The starting design was a 91-residue helical minibinder set against a DUF736 domain-containing protein. Its third and fourth helices and the loop between them lay across the target's strands and neighbouring loops, while its first helix reached a separate target loop.

Target sequence: MPQIGQFTRETTGFVGRVHTLTLYRELTIVPAEPSDAENAPDYRIHHGADDGPEIGAGWKRTGERAGEYISLLIDDPALPQPIRANLFRDDDGGGAWSLHWTRPVKRGERK

Starting binder: GNSSAENRRRRRLARRIADALFEDDEDEMRELEREYGVDMEELREVREEFMEENRENYEEIARSLPHLSPEDIRDIKRNDFVAELEEYLAQ

A model of the two together, with the target as the first chain:
Amino acid sequence: MPQIGQFTRETTGFVGRVHTLTLYRELTIVPAEPSDAENAPDYRIHHGADDGPEIGAGWKRTGERAGEYISLLIDDPALPQPIRANLFRDDDGGGAWSLHWTRPVKRGERK
Amino acid sequence: GNSSAENRRRRRLARRIADALFEDDEDEMRELEREYGVDMEELREVREEFMEENRENYEEIARSLPHLSPEDIRDIKRNDFVAELEEYLAQ
Repeated sequence: MPQIGQFTRETTGFVGRVHTLTLYRELTIVPAEPSDAENAPDYRIHHGADDGPEIGAGWKRTGERAGEYISLLIDDPALPQPIRANLFRDDDGGGAWSLHWTRPVKRGERK
Repeated sequence: GNSSAENRRRRRLARRIADALFEDDEDEMRELEREYGVDMEELREVREEFMEENRENYEEIARSLPHLSPEDIRDIKRNDFVAELEEYLAQ
């Protein structure tokens, strides 16, 4: 279950969908306001259109050969826990991008 | 939530820990233990658990996105682990 979504690159962002067993949502990913704060997000994630509720953020990462990919955090009160995923460009060089879920470590008692 | 300064500090620490573990930098590990009092053997175990939990996911990413080099995959793993550590350290 590593791929949980499919997106299309737009001029400044992405539009696509997350599709899991219980989550089927259209998302719009748009550039965040520029900030000099350390680790400020590069993108904001909205449910539906770009004027919809903000449900997450994204950070641009650079790979050696892959070029840019986007690390996403989707964090909404309706989720039992935040979803972390990476948005990668597909191999065909087109505007298609795939969203891959990252599993958290189990959080048992920490001593 | 946490203050903005506390979040930045935690994030910087998580990145240093992840870099030290991925590079097997024993001098940096000793410095981290000295400077922050962290248990690097515990954190190595957290990294091992994270990698095993996501082993199949990284294998599928490599298979389905063959343009990603082994170094790209390693960088993805490191960045994913930084995020995991940030949450771990916040507990």

All structures and binding changes here came from computation, with nothing measured. Each mutant was made from, and compared with, the working design, meaning the best one up to that point. Residues are the binder's unless marked as the target's.

### Mutant 1

Predicted binding for His67Tyr was stronger than for the starting design. In the binder's loop, histidine had hydrogen-bonded to the backbone of target Arg89 and touched target Asp90 and Asp91. Tyrosine kept that bond and lay against target Ala66, Arg89 and Asp91, so its larger ring may have bridged the two target loops better. The edit was carried forward.

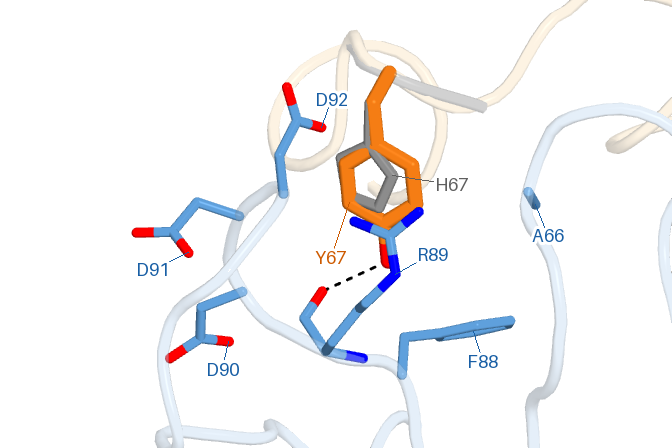
His67Tyr near target Ala66, Arg89 and Asp91, with the old side chain gray, the new one orange and target residues blue. Here and below, any dashes link polar atoms that lie close in one sampled model; the text follows the consensus of the predictions, so the two can differ.

### Mutant 2

With Phe50Asp + Ile76Phe, the modelled hold on the target was much looser. In helix 3, Phe50 had covered target Thr102 and Val105, but aspartate reached only the valine. In helix 4, Phe76 kept isoleucine's contacts with target Tyr69 and Phe88 and added target Ala66. Glu84 lost its bond to the target backbone. Putting a charge on a largely nonpolar patch was a plausible cost, though neither edit was tested alone.

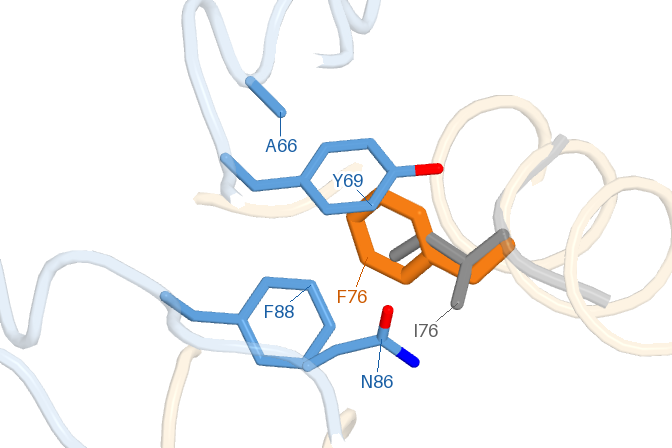
Ile76Phe beside target Ala66, Tyr69 and Phe88.

### Mutant 3

When the binder carried Arg11Tyr + Glu87Asp, its expected affinity rose. In helix 1, tyrosine rested on target Glu38 and Asn39, where arginine had met only the latter. In helix 4, the shorter acid preserved the salt bridge to target Arg84. Either edit could have supplied the gain, and both joined the working design.

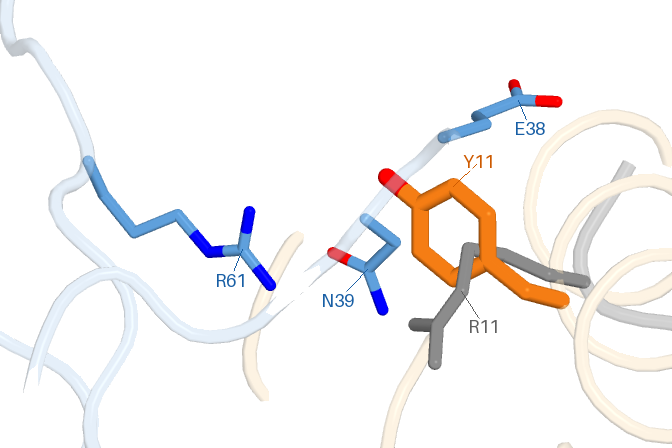
Arg11Tyr with target Glu38, Asn39 and Arg61.

### Mutant 4

For Tyr67Arg + Asn79Glu, the computed verdict was a badly impaired binder. Arg67 bonded to the target backbone, but lost tyrosine's contact with target Asp91 and brought a positive charge close to target Arg89. Position 79, in helix 4, traded a hydrogen bond to target Tyr69 for a salt bridge to target Arg61. The new pairing apparently could not offset the repulsion and lost contacts.

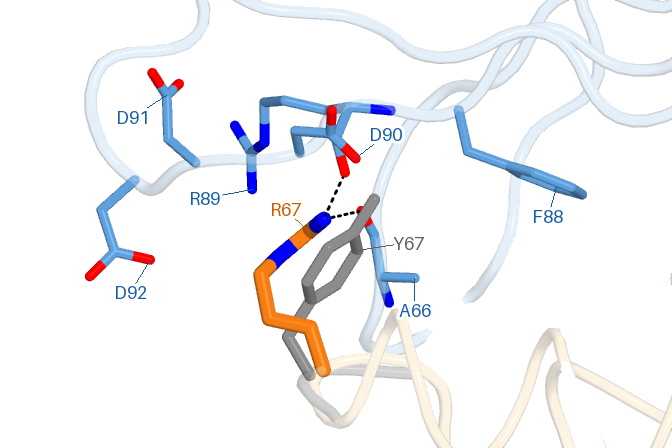
Tyr67Arg near target Ala66, Arg89 and Asp91.

### Mutant 5

The Glu60Leu edit was predicted to hurt binding. The helix 3 glutamate had only grazed target Pro2, whereas leucine settled against it. Elsewhere, Pro66 came away from target Asp91. These small changes did not clearly explain the decline.

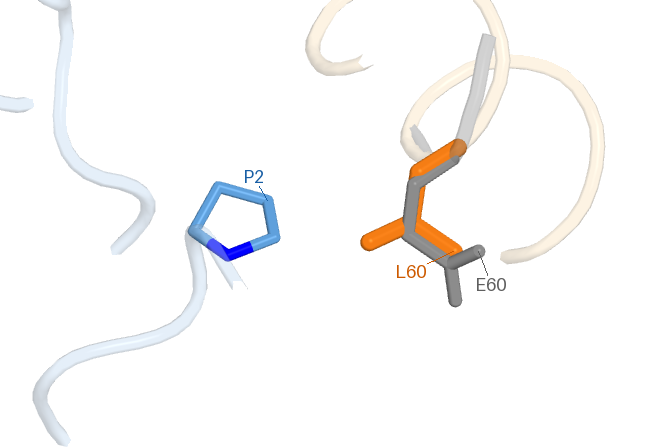
Glu60Leu beside target Pro2.

### Mutant 6

Taken on its own, Leu65Val appeared to disfavor binding in the model. Both side chains touched target Phe88 from the binder's loop, so no partner was lost. The shorter, beta-branched valine may have covered that ring less fully.

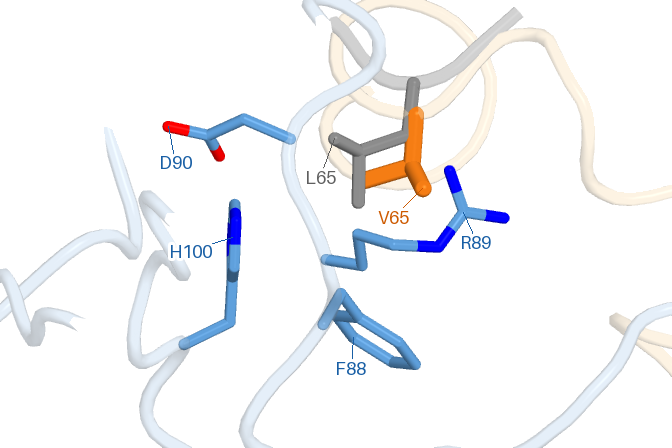
Leu65Val with target Phe88, Arg89 and His100.

### Mutant 7

Computed binding for Tyr11Glu + Asn54Gln + Asn57Ser + Asp87Glu was weaker than for the working design. Glu11 placed an acid near target Glu38. In helix 3, Ser57 touched target Met1 but lacked asparagine's bond to the backbone of target Trp101. Glu84 also lost its backbone bond. Positions 54 and 87 kept their partners, which made the other two edits likelier, but unproven, causes.

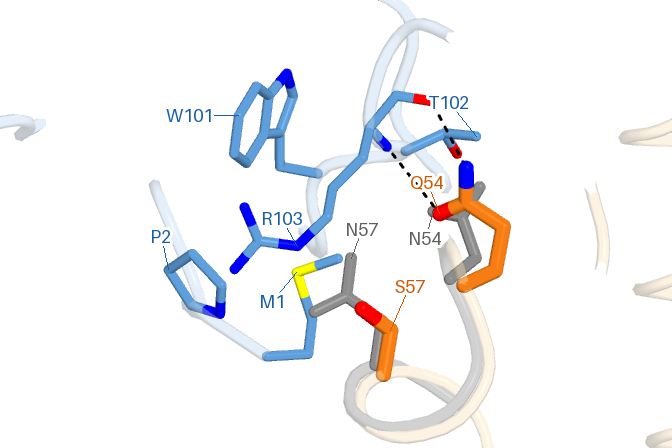
Asn57Ser + Asn54Gln near target Met1, Trp101 and Arg103.

### Mutant 8

With Tyr11Gln + Glu49Gln + Asp80Gln + Asp87Ala, the predicted grip was far looser. Ala87 gave up the salt bridge to target Arg84, and Gln11 lost contact with target Glu38. In helix 4, position 80 switched its hydrogen bond from target Asn86 to target Thr102. Gln49 left target Val105 and bonded to the backbone of target Lys106. The losses probably added up, but their shares could not be separated.

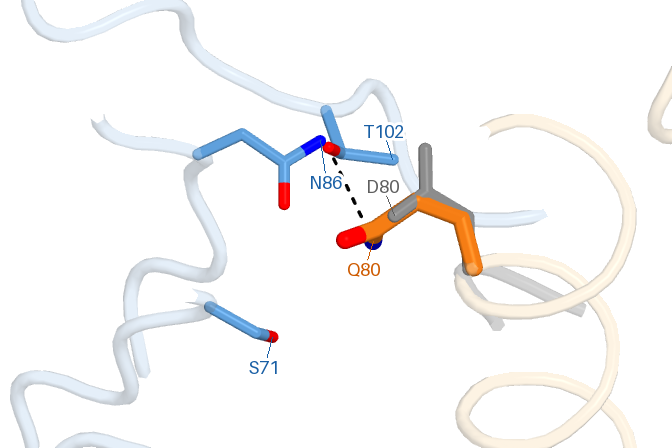
Asp80Gln among target Ser71, Asn86 and Thr102.

### Mutant 9

When the binder carried Glu53Asp + Asn54Arg + Glu71Asn + Glu84Trp, its expected affinity fell sharply. The binder shifted, and none of the new residues held a lasting contact. Glu53 and Glu71 had been marginal, but Asn54 had bonded to the backbone of target Arg103. Glu84 had bonded to that of target Val105 and paired with target Arg107. Losing these polar anchors probably released this target loop.

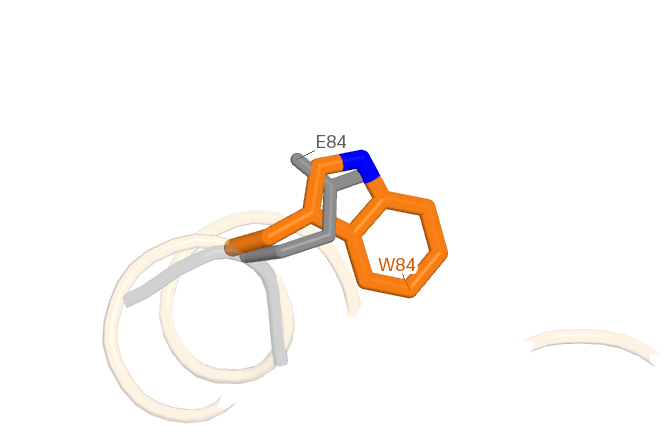
Glu84Trp, with the old binder laid onto the new pose and no target residue near enough to draw.

### Mutant 10

For Glu31Arg + Val46Leu + Leu65Phe + Leu68Phe, the modelled verdict was an improved binder. In the loop, Phe65 extended leucine's contact with target Phe88 to target Arg89 and His100. Phe68 reached target Gly67, Tyr69 and Phe88, where leucine had made no stable contact. Leu46 closed onto target Val105, while position 31 stayed off the interface. Fuller packing on the aromatic patch was a likely explanation, although no edit was isolated. All four were carried forward.

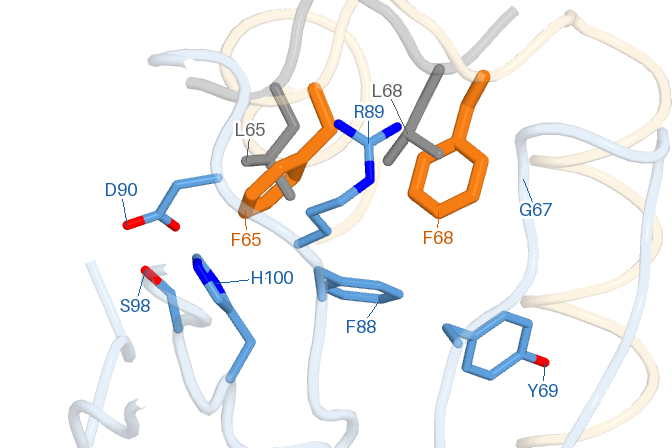
Leu65Phe + Leu68Phe with target Gly67, Tyr69, Phe88, Arg89 and His100.

### Mutant 11

The combination Leu46Tyr + Phe50His + Tyr67Glu + Asp72Ala was predicted to hurt binding severely. Positions 46 and 50 both let go of target Val105. Glu67 lost tyrosine's packing and backbone bond and faced a like charge in target Asp91. Ala72 touched target Arg65 and Ala66 but dropped aspartate's bond to the backbone of target Glu64. Several parts of the interface seemed to suffer together.

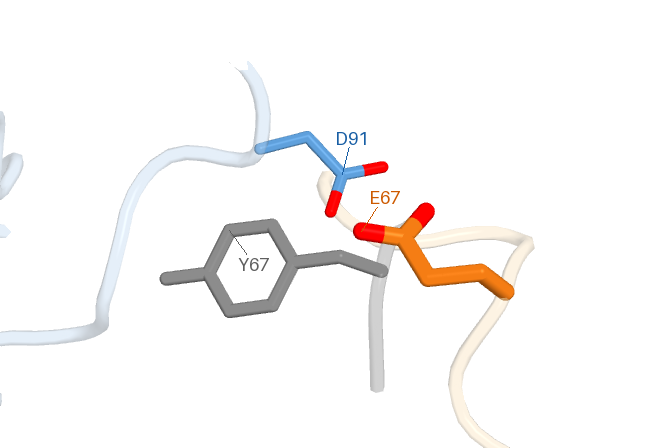
Tyr67Glu near target Asp91, with the old binder laid onto the new pose.

### Mutant 12

By itself, Asp80Leu appeared to strongly disfavor binding in the prediction. Aspartate had hydrogen-bonded to target Asn86 and rested on target Thr102. The mutant could not be placed reliably, so its contacts were unknown. A leucine side chain cannot hydrogen-bond, and the Gln80 mutant had lost the same bond, suggesting that this link mattered.

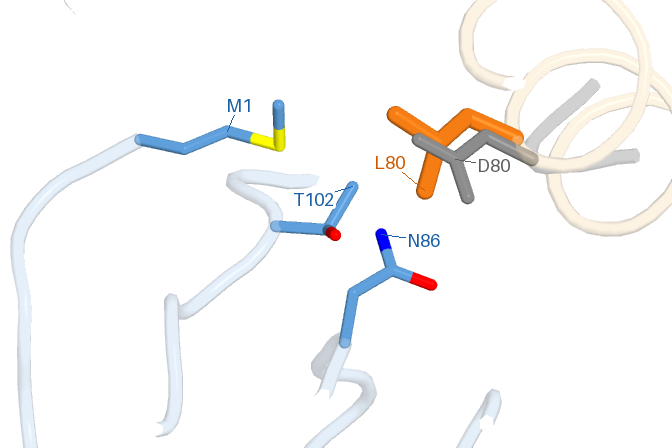
Asp80Leu with target Met1, Asn86 and Thr102.

### Mutant 13

Predicted binding strength for Glu49Ile + Asn57Trp + Ala83Trp + Asp87Arg was lower than for the working design. Trp83 spread from target Arg84 onto target Ser71, Leu72 and Ala85, Trp57 kept the existing partners, and Ile49 moved from target Val105 to target Arg107. Arg87 turned the salt bridge with target Arg84 into a meeting of like charges, and Asn54 lost its backbone bond. Those costs may have outweighed the added packing.

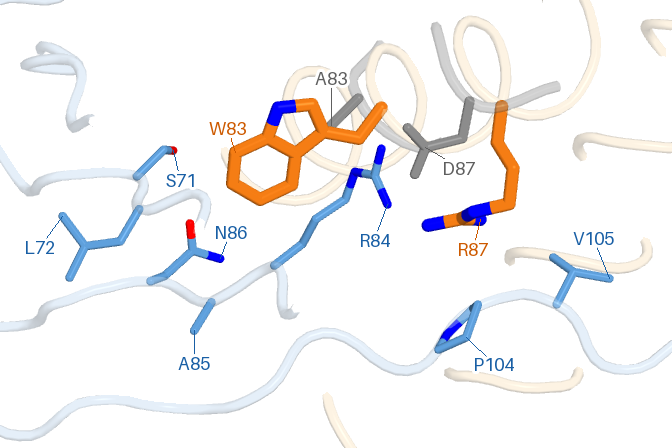
Ala83Trp + Asp87Arg near target Ser71, Leu72, Arg84 and Pro104.

### Mutant 14

With Glu56Leu, the computed hold was neither appreciably tighter nor looser. The helix 3 glutamate had only brushed target Met1, and leucine found no lasting partner, so there was probably little to lose. The edit was not kept.

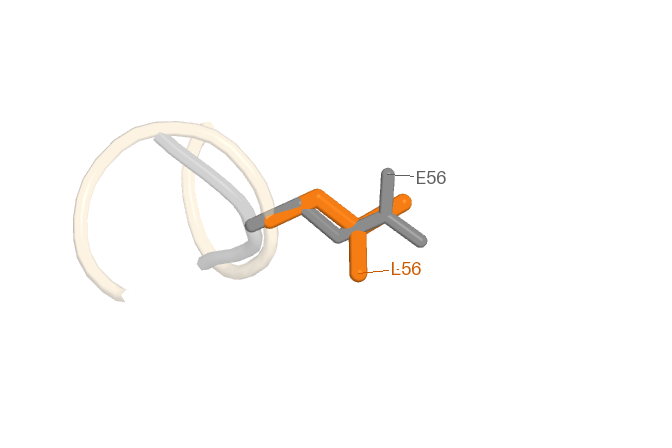
Glu56Leu, with no target residue close enough to draw.

### Mutant 15

When the binder carried Tyr88Glu, its expected affinity held roughly steady. Near the end of helix 4, tyrosine had skimmed target Arg107, and glutamate formed no stable contact despite its complementary charge. The working design kept Tyr88.

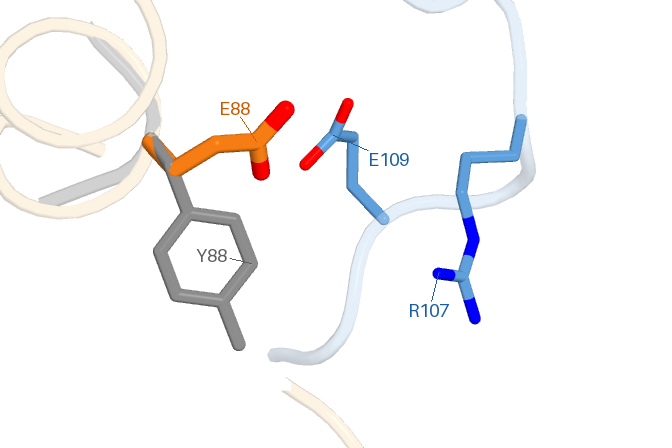
Tyr88Glu near target Arg107 and Glu109.

### Mutant 16

For Asn54Tyr, the predicted verdict was a greatly impaired binder. Tyrosine retained the bond to the backbone of target Arg103 and added contact with target Thr102. However, Phe50 lost that same threonine, and Leu46 and Glu49 parted from target Val105. The bulky ring seemed to gain its contact at the expense of its helix 3 neighbours.

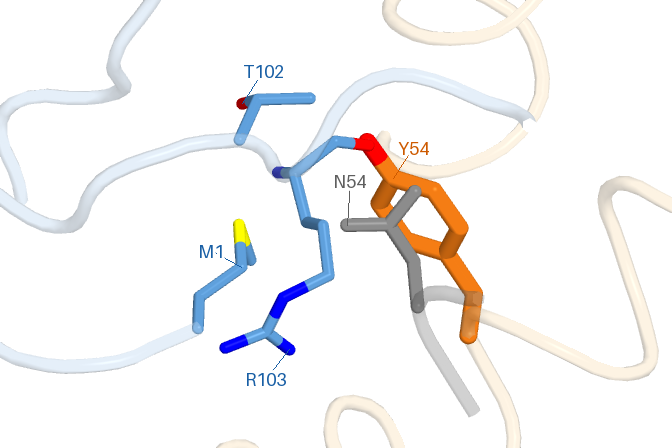
Asn54Tyr beside target Met1, Thr102 and Arg103.

### Mutant 17

The pair Tyr58Thr + Ser64Asn hurt modelled binding. Tyr58 had lightly touched target Thr102, while Ser64 and both replacements made no persistent contact. The interface offered no clear explanation for the effect of these helix 3 edits.

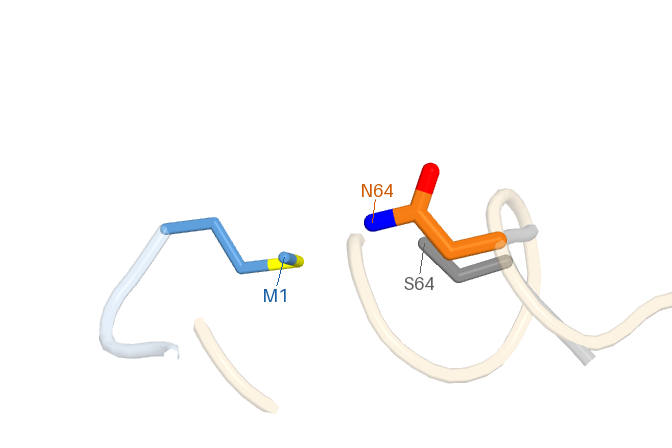
Ser64Asn with target Met1.

### The resulting design

The best design overall carried Arg11Tyr + Glu31Arg + Val46Leu + Leu65Phe + His67Tyr + Leu68Phe + Glu87Asp. It was predicted to bind far better than the start, with a confidently modelled interface.

Final binder: GNSSAENRRRYRLARRIADALFEDDEDEMRRLEREYGVDMEELRELREEFMEENRENYEEIARSFPYFSPEDIRDIKRNDFVAELEDYLAQ

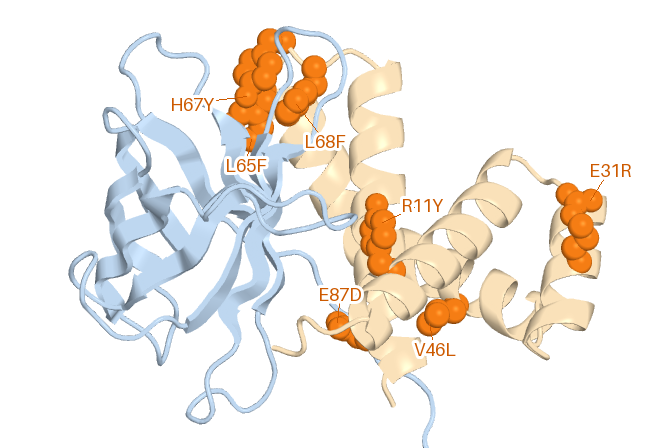
The whole final complex, with the target pale blue, the binder pale orange and side chains that differ from the start as orange spheres.

The predictions favored an aromatic binder loop, with Tyr67 against target Arg89 and Asp91, and Phe65 and Phe68 joining Ile61 and Ile76 around target Phe88. Of these gains, only Tyr67 was isolated. They also favored nonpolar Leu46 and Phe50 over target Val105 and, less certainly, Tyr11 on target Glu38 and Asn39.

Around that packing, they favored well-fitted polar side chains: compact Asn54 at the backbone of target Arg103, Asn79 at target Tyr69, Asp80 at target Asn86, Glu84 at the backbone of target Val105, and an acid at 87 facing target Arg84. Single edits supported Asn54 and Asp80, while the rest relied on combined edits.

The predictions argued against bulk at 54, leucine at 60 or 80, and shrinking 65 to valine. Mutants that put polar residues at 50, or like charges beside target Glu38, Arg84, Arg89 or Asp91, also fared worse, though always with other edits present.